# A nanobody against a four-helix bundle protein

The starting design was a nanobody (VHH) that set its three binding loops, CDR1, CDR2 and CDR3, against the helices and adjoining loops of its target, a four-helix bundle protein. All structures and binding effects here were computed rather than measured, reflecting how a prediction model judged each interface.

Target sequence: MSRHEDLKVYQRAVDLVVEVYRFSGSLPGEEKFGLINQVRRAATSIPLNIAEGSSSSSSKVFNRYLETALGSGYEVKTILTICERLNYGDRELILKLMPELDEIIAMLKGLIKSLK

Starting design: QLQLVESGGGLVQAGGSMRLSCAASRNIRGMPMGWHRQAPGKQRELVAKILLRSTDYADSVKGRFTISRDNTKNTVYLQMNSLKVEDTAVYYCAAFDLDTLQYYWGQGTQVTVSS

Computed backbone of the complex, before any changes:
């Protein structure tokens, strides 16, 4: 029985969400309904779309969900970039987060290409 | 490094069936895998692909070929039914490794369909 948990990118995306919650907790409280909410929503979308797409017997349907996950990955990257330029949040956390996010994005791109 | 070894090819009469196997040198769980083929004088073409439970097939083989995987044996299969002379080709197993972001290919196995 094959499950989305068998995908390395799913596992890493779940771990990324945990780290995004830790990082966003270090943002100014005034961002509770701004950048904090936005980055947490975008990050959780990544593994959720991978999981939902994996339930399909169709590679084309799966691929559409992976495209959405990829878009959410870029959204997280954009929000983290804004946080960097504003000097918001824990610098050690964001320095570890960005390379991990980039690897997840690369894995999603490769997976999407393999399904076309 | 991932190694893929195809087996099960040979000579078969049109209308017959054949099962190809692709043994992988390590765990294939969660790995995108597929079968491609190359007929003489033609470009290599996708035949079938599988990721988890999701499959897709080239139009020319839909309804006749079935891709499947057995993660406990690290093996991917291609069941080929209602074979046609046009299916004559070297069949290659392929896998995409998410750790290296690279494709790996087997050496190929010949399938010859005689009329």
């Amino acid at each position: 029985m094959s499950r989305h948990e068998d995908l390395k990118v799913y596992q890493r995306a779940v771990d990324l969400v945990v780290e995004v919650y830790r990082f966003s907790g270090s943002l100014p409280g005034e961002e509770k309904f701004g950048l904090i909410n936005q980055v947490r929503r975008a990050a959780t979308s990544i593994p959720l779309n991978i999981a939902e797409g994996s339930s399909s017997s169709s590679s084309k349907v799966f691929n559409r969900y992976l495209e959405t996950a990829l878009g959410s990955g870029y959204e997280v990257k954009t929000i983290l970039t804004i946080c960097e330029r504003l000097n918001y949040g824990d610098r050690e956390l964001i320095l570890k987060l960005m390379p991990e996010l980039d690897e997840i994005i690369a894995m999603l791109k490769g997976l999407i290409k393999s399904l076309k | 490094q991932l190694q893929l070894v195809e087996s099960g090819g040979g000579l078969v009469q049109a209308g017959g069936s054949m099962r190809l196997s692709c043994a992988a040198s390590r765990n294939i769980r969660g790995m995108p895998m597929g079968w491609h083929r190359q007929a003489p004088g033609k470009q290599r073409e996708l035949v079938a692909k599988i990721l988890l439970r999701s499959t897709d097939y080239a139009d020319s083989v839909k309804g006749r070929f079935t891709i499947s995987r057995d993660n406990t044996k690290n093996t991917v299969y291609l069941q080929m039914n209602s074979l046609k002379v046009e299916d004559t080709a070297v069949y290659y197993c392929a896998a995409f490794d998410l750790d290296t972001l690279q494709y790996y290919w087997g050496q190929g196995t010949q399938v010859t369909v005689s009329s």

Residues are numbered sequentially along each chain, with no antibody scheme.

In CDR2, Leu51 and Leu52 covered a hydrophobic patch formed by target Leu7, Phe62, Leu111 and Leu115. Binder Lys49 hydrogen-bonded to the backbone at the target's C-terminus, while binder Ser54 and Thr55 ran along the target loop from Ser56 to Ser59. CDR3 laid Phe96, Leu98, Leu101 and Tyr103 against the target's C-terminal helix. Salt bridges joined binder Arg29 to target Asp6 and binder Asp99 to target Lys8. This was the initial working design, the reference on which swaps were made until a design outperformed it.

## CDR3 and CDR1 against the helices

Swapping Leu98 to Ile in CDR3 was predicted to be neutral. Isoleucine met target Met107 and Leu111 just as leucine had, as one might expect of an equally sized hydrophobic side chain. Some contacts elsewhere lapsed at no evident cost, and the working design kept its leucine.

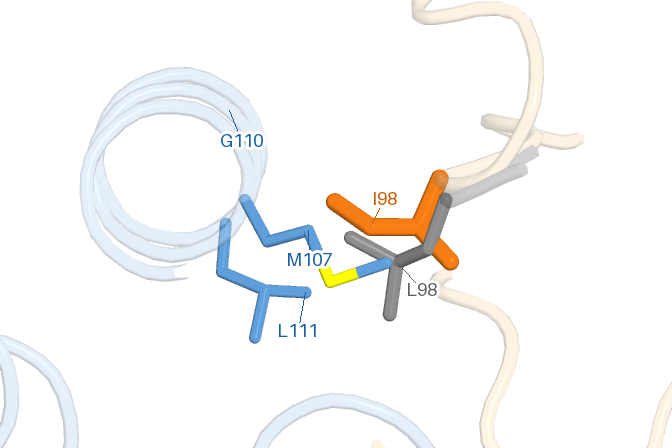
Leu98 to Ile beside target Met107, Gly110 and Leu111, with the old side chain gray, the new one orange and target residues blue. Throughout, dashed lines are the polar contacts of just the one model drawn; the text counts only contacts that most of the models share.

A design combining Arg29 to Tyr and Pro32 to Leu in CDR1 with Leu101 to Lys in CDR3 was predicted to bind more weakly. Tyrosine still touched target Asp6 but had no charge for a salt bridge. Leu32 kept proline's contact with target Ser114 but missed Leu111, and Lys101 made no stable contact where leucine had rested on target Ala106 and Met107. Any of these losses could have contributed, and none of the swaps was kept.

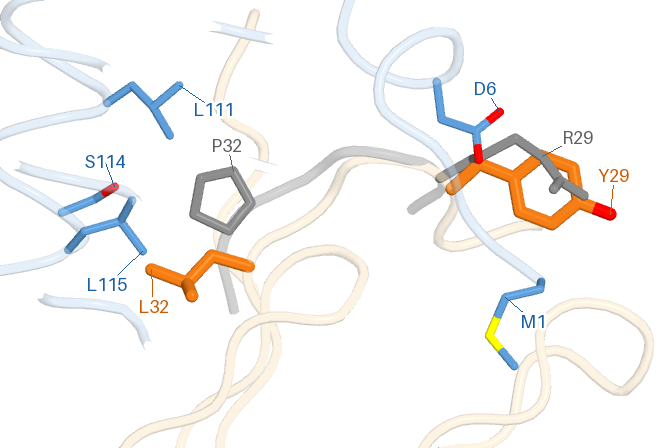
Pro32 to Leu and Arg29 to Tyr, with target Asp6, Leu111 and Ser114.

## CDR2 around target Phe62

With Arg29 to Lys, Leu51 to Val and Leu52 to His, the modelled interface deteriorated sharply. The binder could no longer be placed reliably, so its new contacts were unknown. Lysine preserved the charge that had faced target Asp6, but valine shortened one side chain on the hydrophobic patch and histidine made the other more polar. Poorer coverage of the patch is plausible, though the swaps were not separated.

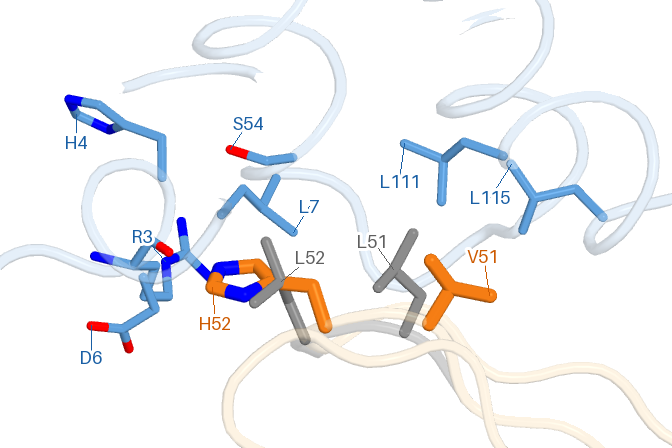
Leu52 to His and Leu51 to Val, with target Arg3, Leu7, Leu111 and Leu115.

Changing binder Ser54 to Ala left predicted binding about the same. The serine had hydrogen-bonded to the backbone of target Ser56 and touched Phe62. Alanine, lacking a hydroxyl, instead nestled against target Ser57, Ser58, Ser59 and Phe62, while binder Thr55 lost its hydrogen bonds to target Ser59. Packing may have made up for the lost bonds. The swap was not carried forward.

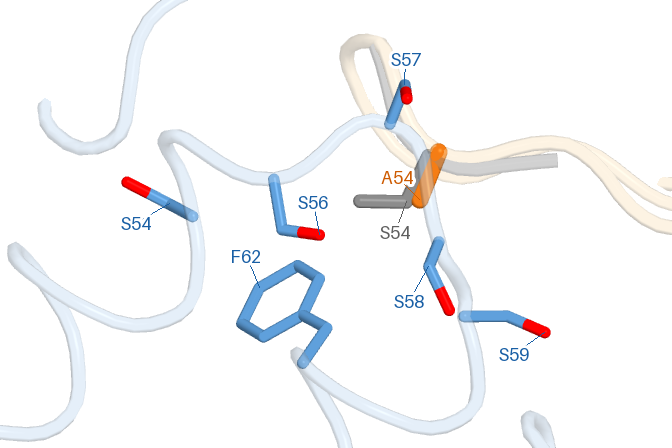
Binder Ser54 to Ala, with target Ser56, Ser57, Ser58, Ser59 and Phe62.

Leu51 to Met, on its own, was predicted to be strongly deleterious. Leucine had sat among target Phe62, Leu111 and Leu115, whereas the methionine design gave no trustworthy complex. Both residues are hydrophobic, which suggests that this site depended on leucine's branched shape and poorly accommodated a longer, more flexible chain.

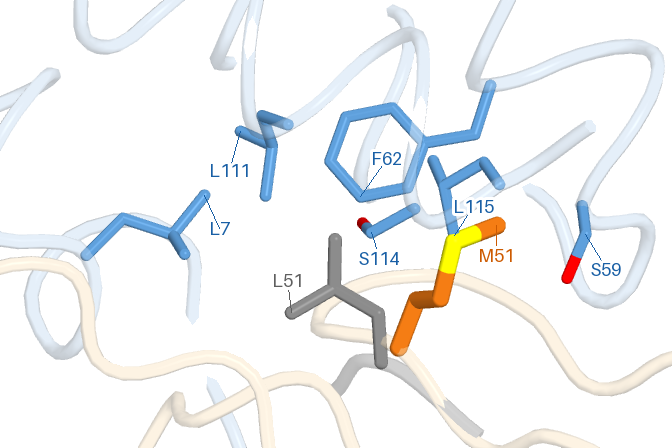
Leu51 to Met, laid onto the earlier design's pose, with target Phe62, Leu111 and Leu115.

## CDR3 between the terminal helices

The design with Leu98 to Phe was predicted to bind more weakly. The ring retained target Met107 and Leu111 and also reached Lys8 and Val9. Elsewhere, however, binder Pro32 left target Leu111, binder Ser54 left target Phe62, and binder Thr55 lost its backbone pairing with target Ser59. The added bulk may have shifted the whole binder, a reminder that a side chain can touch more of the target without helping.

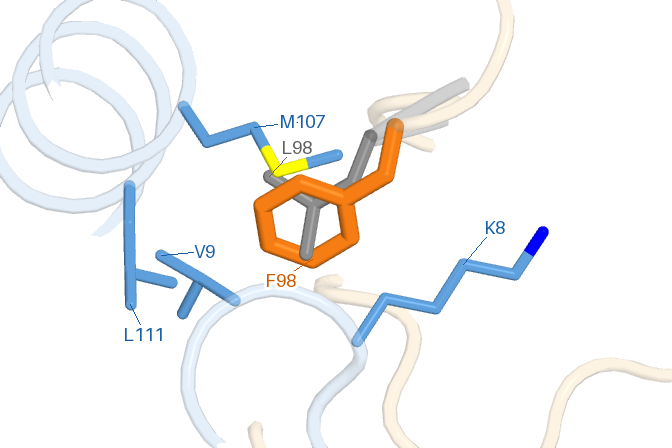
Leu98 to Phe, with target Lys8, Val9, Met107 and Leu111.

Swapping Tyr103 to Arg made little difference to predicted binding. Tyrosine had leaned on target Ser114, while arginine only grazed Lys113 and Ser114. The aromatic contact therefore seemed dispensable, although tyrosine stayed in the working design.

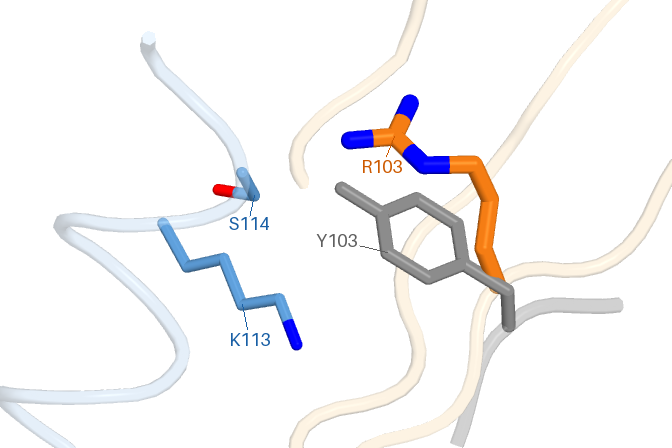
Tyr103 to Arg, with target Lys113 and Ser114.

Asp99 to Glu was predicted to be deleterious. Aspartate had formed the salt bridge with target Lys8, and with glutamate the binder's position became too uncertain to assign contacts. Glutamate carries the same charge one methylene farther out, and that reach may have fitted poorly in this particular design.

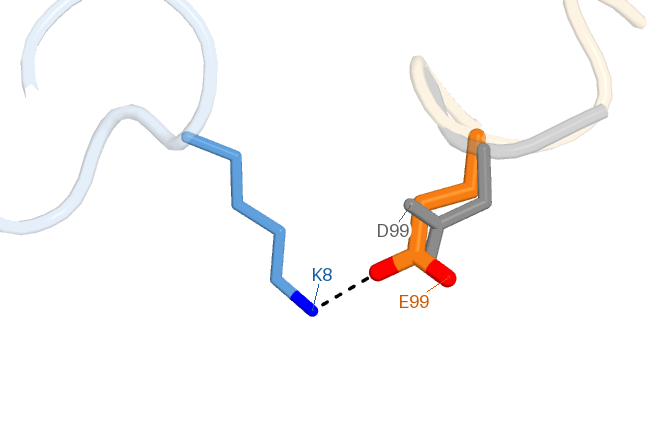
Asp99 to Glu, with target Lys8.

## The hydrophobic patch and its rim

Together, Lys49 to Asp, Leu51 to Val and Leu98 to Val were predicted to weaken binding greatly. No dependable arrangement emerged, leaving only chemical inference. Aspartate cannot donate the hydrogen bonds that lysine had made to the backbone of target Leu115 and Lys116, and the valines offered less reach toward target Leu111 and its neighbours. Each swap's share of the loss remained unknown.

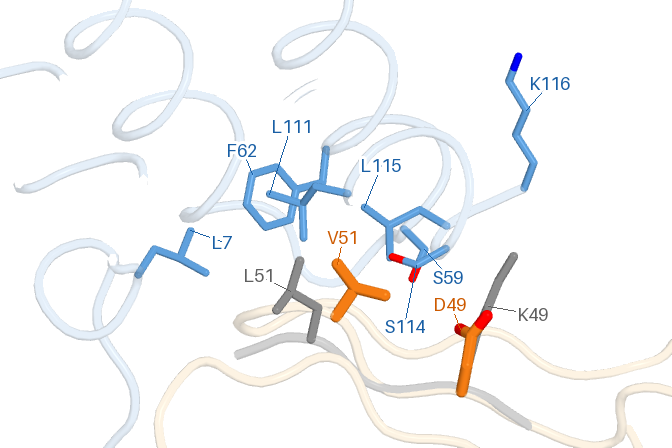
Leu51 to Val and Lys49 to Asp, laid onto the earlier design's pose, with target Phe62, Leu111, Leu115 and Lys116.

The modelled interface deteriorated with Gly30 to Asn in CDR1. Glycine had only brushed target Asp6 and Leu7, and the new design could not be positioned with confidence, so contacts did not explain the result. Glycine's small size or backbone freedom may have mattered to the loop.

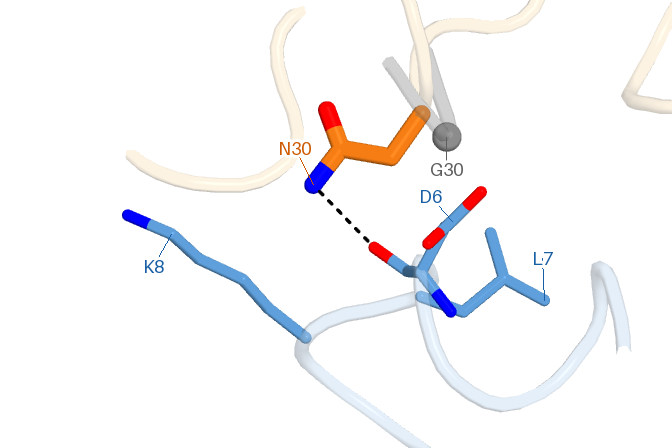
Gly30 to Asn, with target Asp6, Leu7 and Lys8.

A design carrying Leu52 to Phe, Phe96 to Arg and Leu98 to Arg was predicted to bind far more weakly, and its contacts could not be resolved. Leu52 had fitted among target Ser2, Arg3, Leu7 and Phe62, where a ring might have been crowded. The arginines replaced hydrophobic groups lying against target Met107, Gly110, Leu111 and Ser114, a stretch with no acidic partner for them. Either bulk or charge could have been responsible.

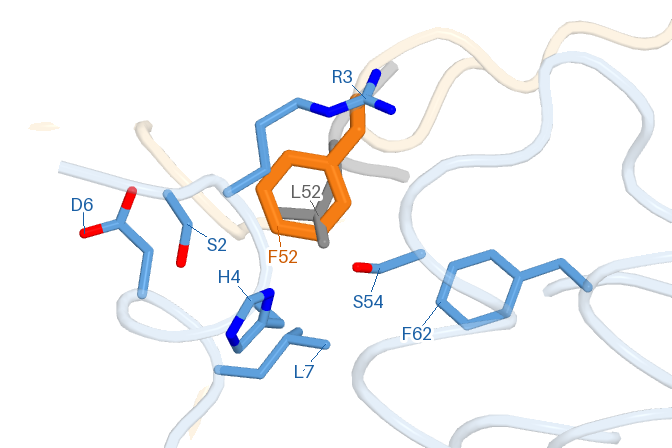
Leu52 to Phe, with target Ser2, Arg3, Leu7 and Phe62.

In CDR2, Arg53 to Gly was predicted to be neutral. Arginine had skimmed target Ser2 and the serines from Ser54 to Ser57, whereas glycine hydrogen-bonded to Ser2 through its backbone. The long side chain apparently contributed little on balance. The working design was still the starting sequence.

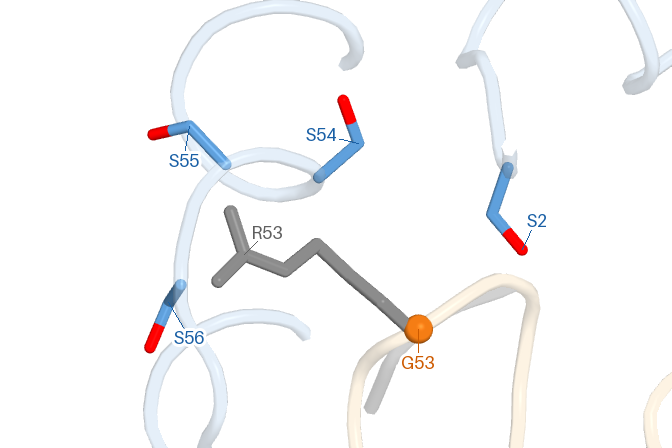
Arg53 to Gly, with target Ser2, Ser54, Ser55 and Ser56.

## Target Met107 and the serine-rich loop

Leu98 to Asn was predicted to be strongly beneficial, and this became the working design. Asparagine preserved leucine's contacts with target Met107 and Leu111 and added a hydrogen bond to the backbone of Met107. Binder Leu51 lost touch with target Leu111, and binder Thr55 lost a hydrogen bond to target Ser59, but both changes had also accompanied the neutral isoleucine swap. The new bond was thus the likeliest source of the gain: asparagine is close to leucine in shape, yet its amide can engage the polar backbone beneath hydrophobic side chains.

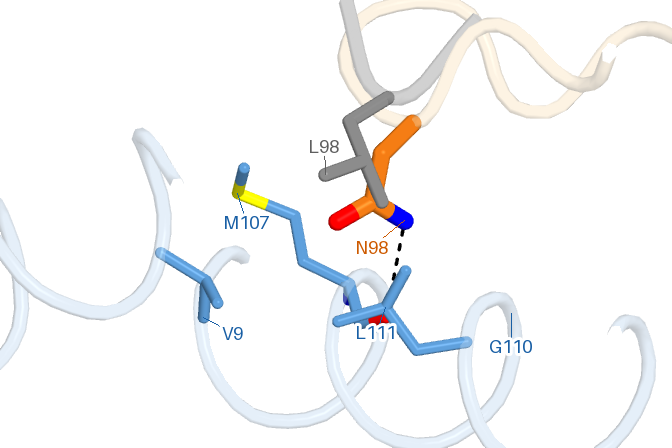
Leu98 to Asn, with target Val9, Met107, Gly110 and Leu111.

On that background, the binder swaps Ser54 to Leu, Thr55 to Ser and Asp99 to Glu improved the modelled interface, and all were carried forward. Leu54 gave up the hydrogen bond to target Ser56 and lay against Ser57, Ser58 and Phe62. Binder Ser55 lost threonine's backbone pairing with that loop, although binder Asp56 gained a hydrogen bond to target Ser59. Glu99 touched target Lys8 and Met107, and its salt bridge moved from Lys8 to Arg12. Target Leu111 regained binder Leu51 while losing Pro32 and Asn98.

Glu99 alone had been predicted to weaken the starting design, so its value may have depended on Asn98 or the CDR2 swaps, or those swaps may have outweighed its cost. No single change could be credited.

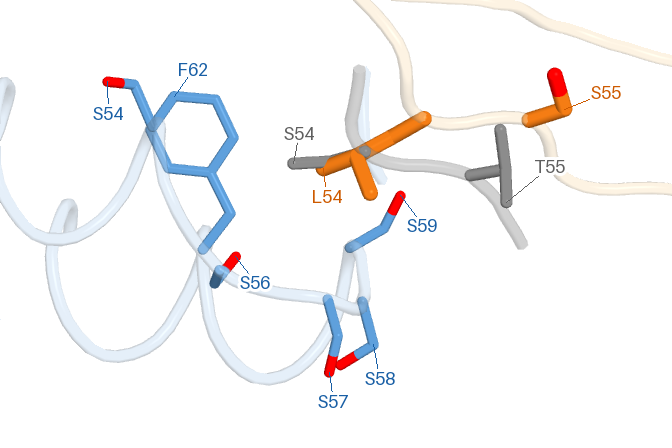
Binder Ser54 to Leu and Thr55 to Ser, with target Ser56, Ser57, Ser58, Ser59 and Phe62.

Against this working design, Asn98 to Ser was predicted to be deleterious. Serine made only glancing contact with target Lys8 and Met107, and the hydrogen bond to the Met107 backbone disappeared. Polarity alone seemed insufficient without the length to reach that partner, and Asn98 was retained.

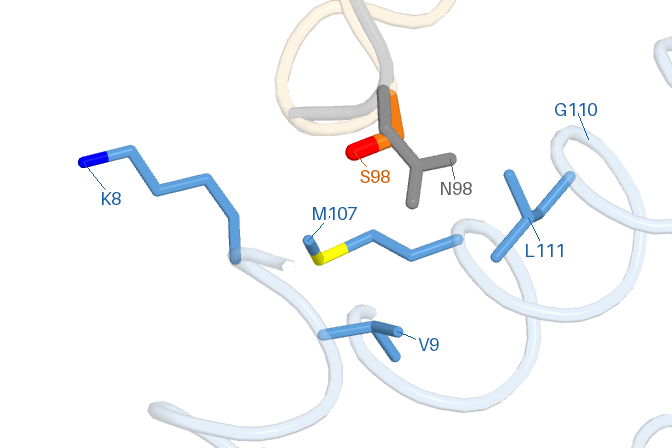
Asn98 to Ser, with target Lys8, Met107 and Leu111.

Combining Pro32 to Leu, Leu54 to Ile and Glu99 to Ser gave a design predicted to bind more weakly. Leu32 still met target Ser114, and Ile54 kept target Ser58 and Phe62 while trading Ser57 for Ser59. Ser99 touched target Lys8 but lost Met107 and the salt bridge to Arg12. That bridge was a plausible cause, though not an isolated one, and binder Leu51 also parted from target Leu111. Relief of a close approach between positively charged binder Arg53 and target Arg3 did not compensate.

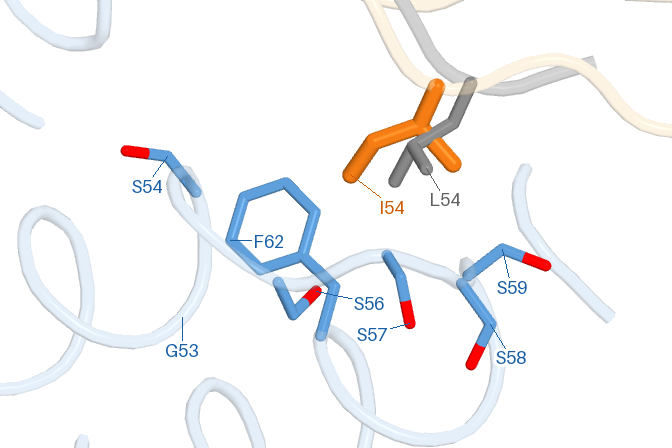
Leu54 to Ile, with target Ser57, Ser58, Ser59 and Phe62.

## The whole interface

The best design overall carried Ser54 to Leu, Thr55 to Ser, Leu98 to Asn and Asp99 to Glu. It was predicted to bind far more tightly than the starting design, with a confidently modelled interface.

Final design: QLQLVESGGGLVQAGGSMRLSCAASRNIRGMPMGWHRQAPGKQRELVAKILLRLSDYADSVKGRFTISRDNTKNTVYLQMNSLKVEDTAVYYCAAFDNETLQYYWGQGTQVTVSS

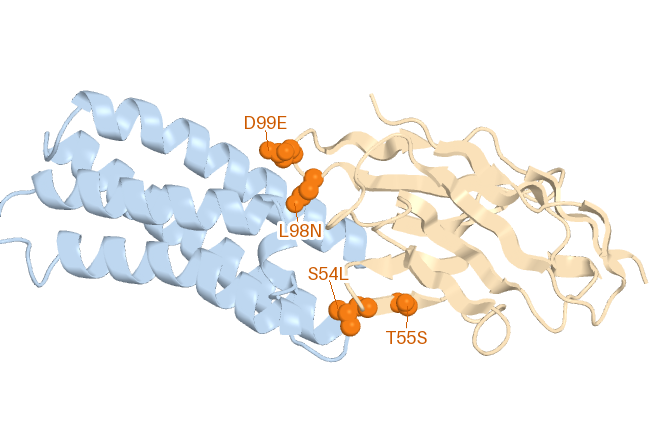
The final complex, with the target pale blue, the binder pale orange and side chains that differ from the start as orange spheres.

The predictions favored a binder that covered the target's hydrophobic patch and hydrogen-bonded to the backbone nearby. The clearest preferences were leucine at binder position 51, among target Phe62, Leu111 and Leu115, and asparagine at 98, reaching the backbone of target Met107. Glycine was preferred to asparagine at binder position 30.

Other preferences rested on combined swaps and were less certain: binder Lys49 as a donor to the target's C-terminal backbone, Leu52 against target Leu7, Phe96 over target Gly110, Leu54 beside target Phe62, and Glu99 reaching target Arg12. Glutamate was favored only in the company of the other retained swaps. Binder positions 53 and 103 each tolerated a drastic change.

The predictions argued against methionine at binder position 51 and against a bulky ring or a short serine at 98. They also disfavored combinations that shortened or reshaped Leu51 and Leu52, reversed the charge of Lys49, or put positive charges at positions 96, 98 and 101, against the target's C-terminal helix.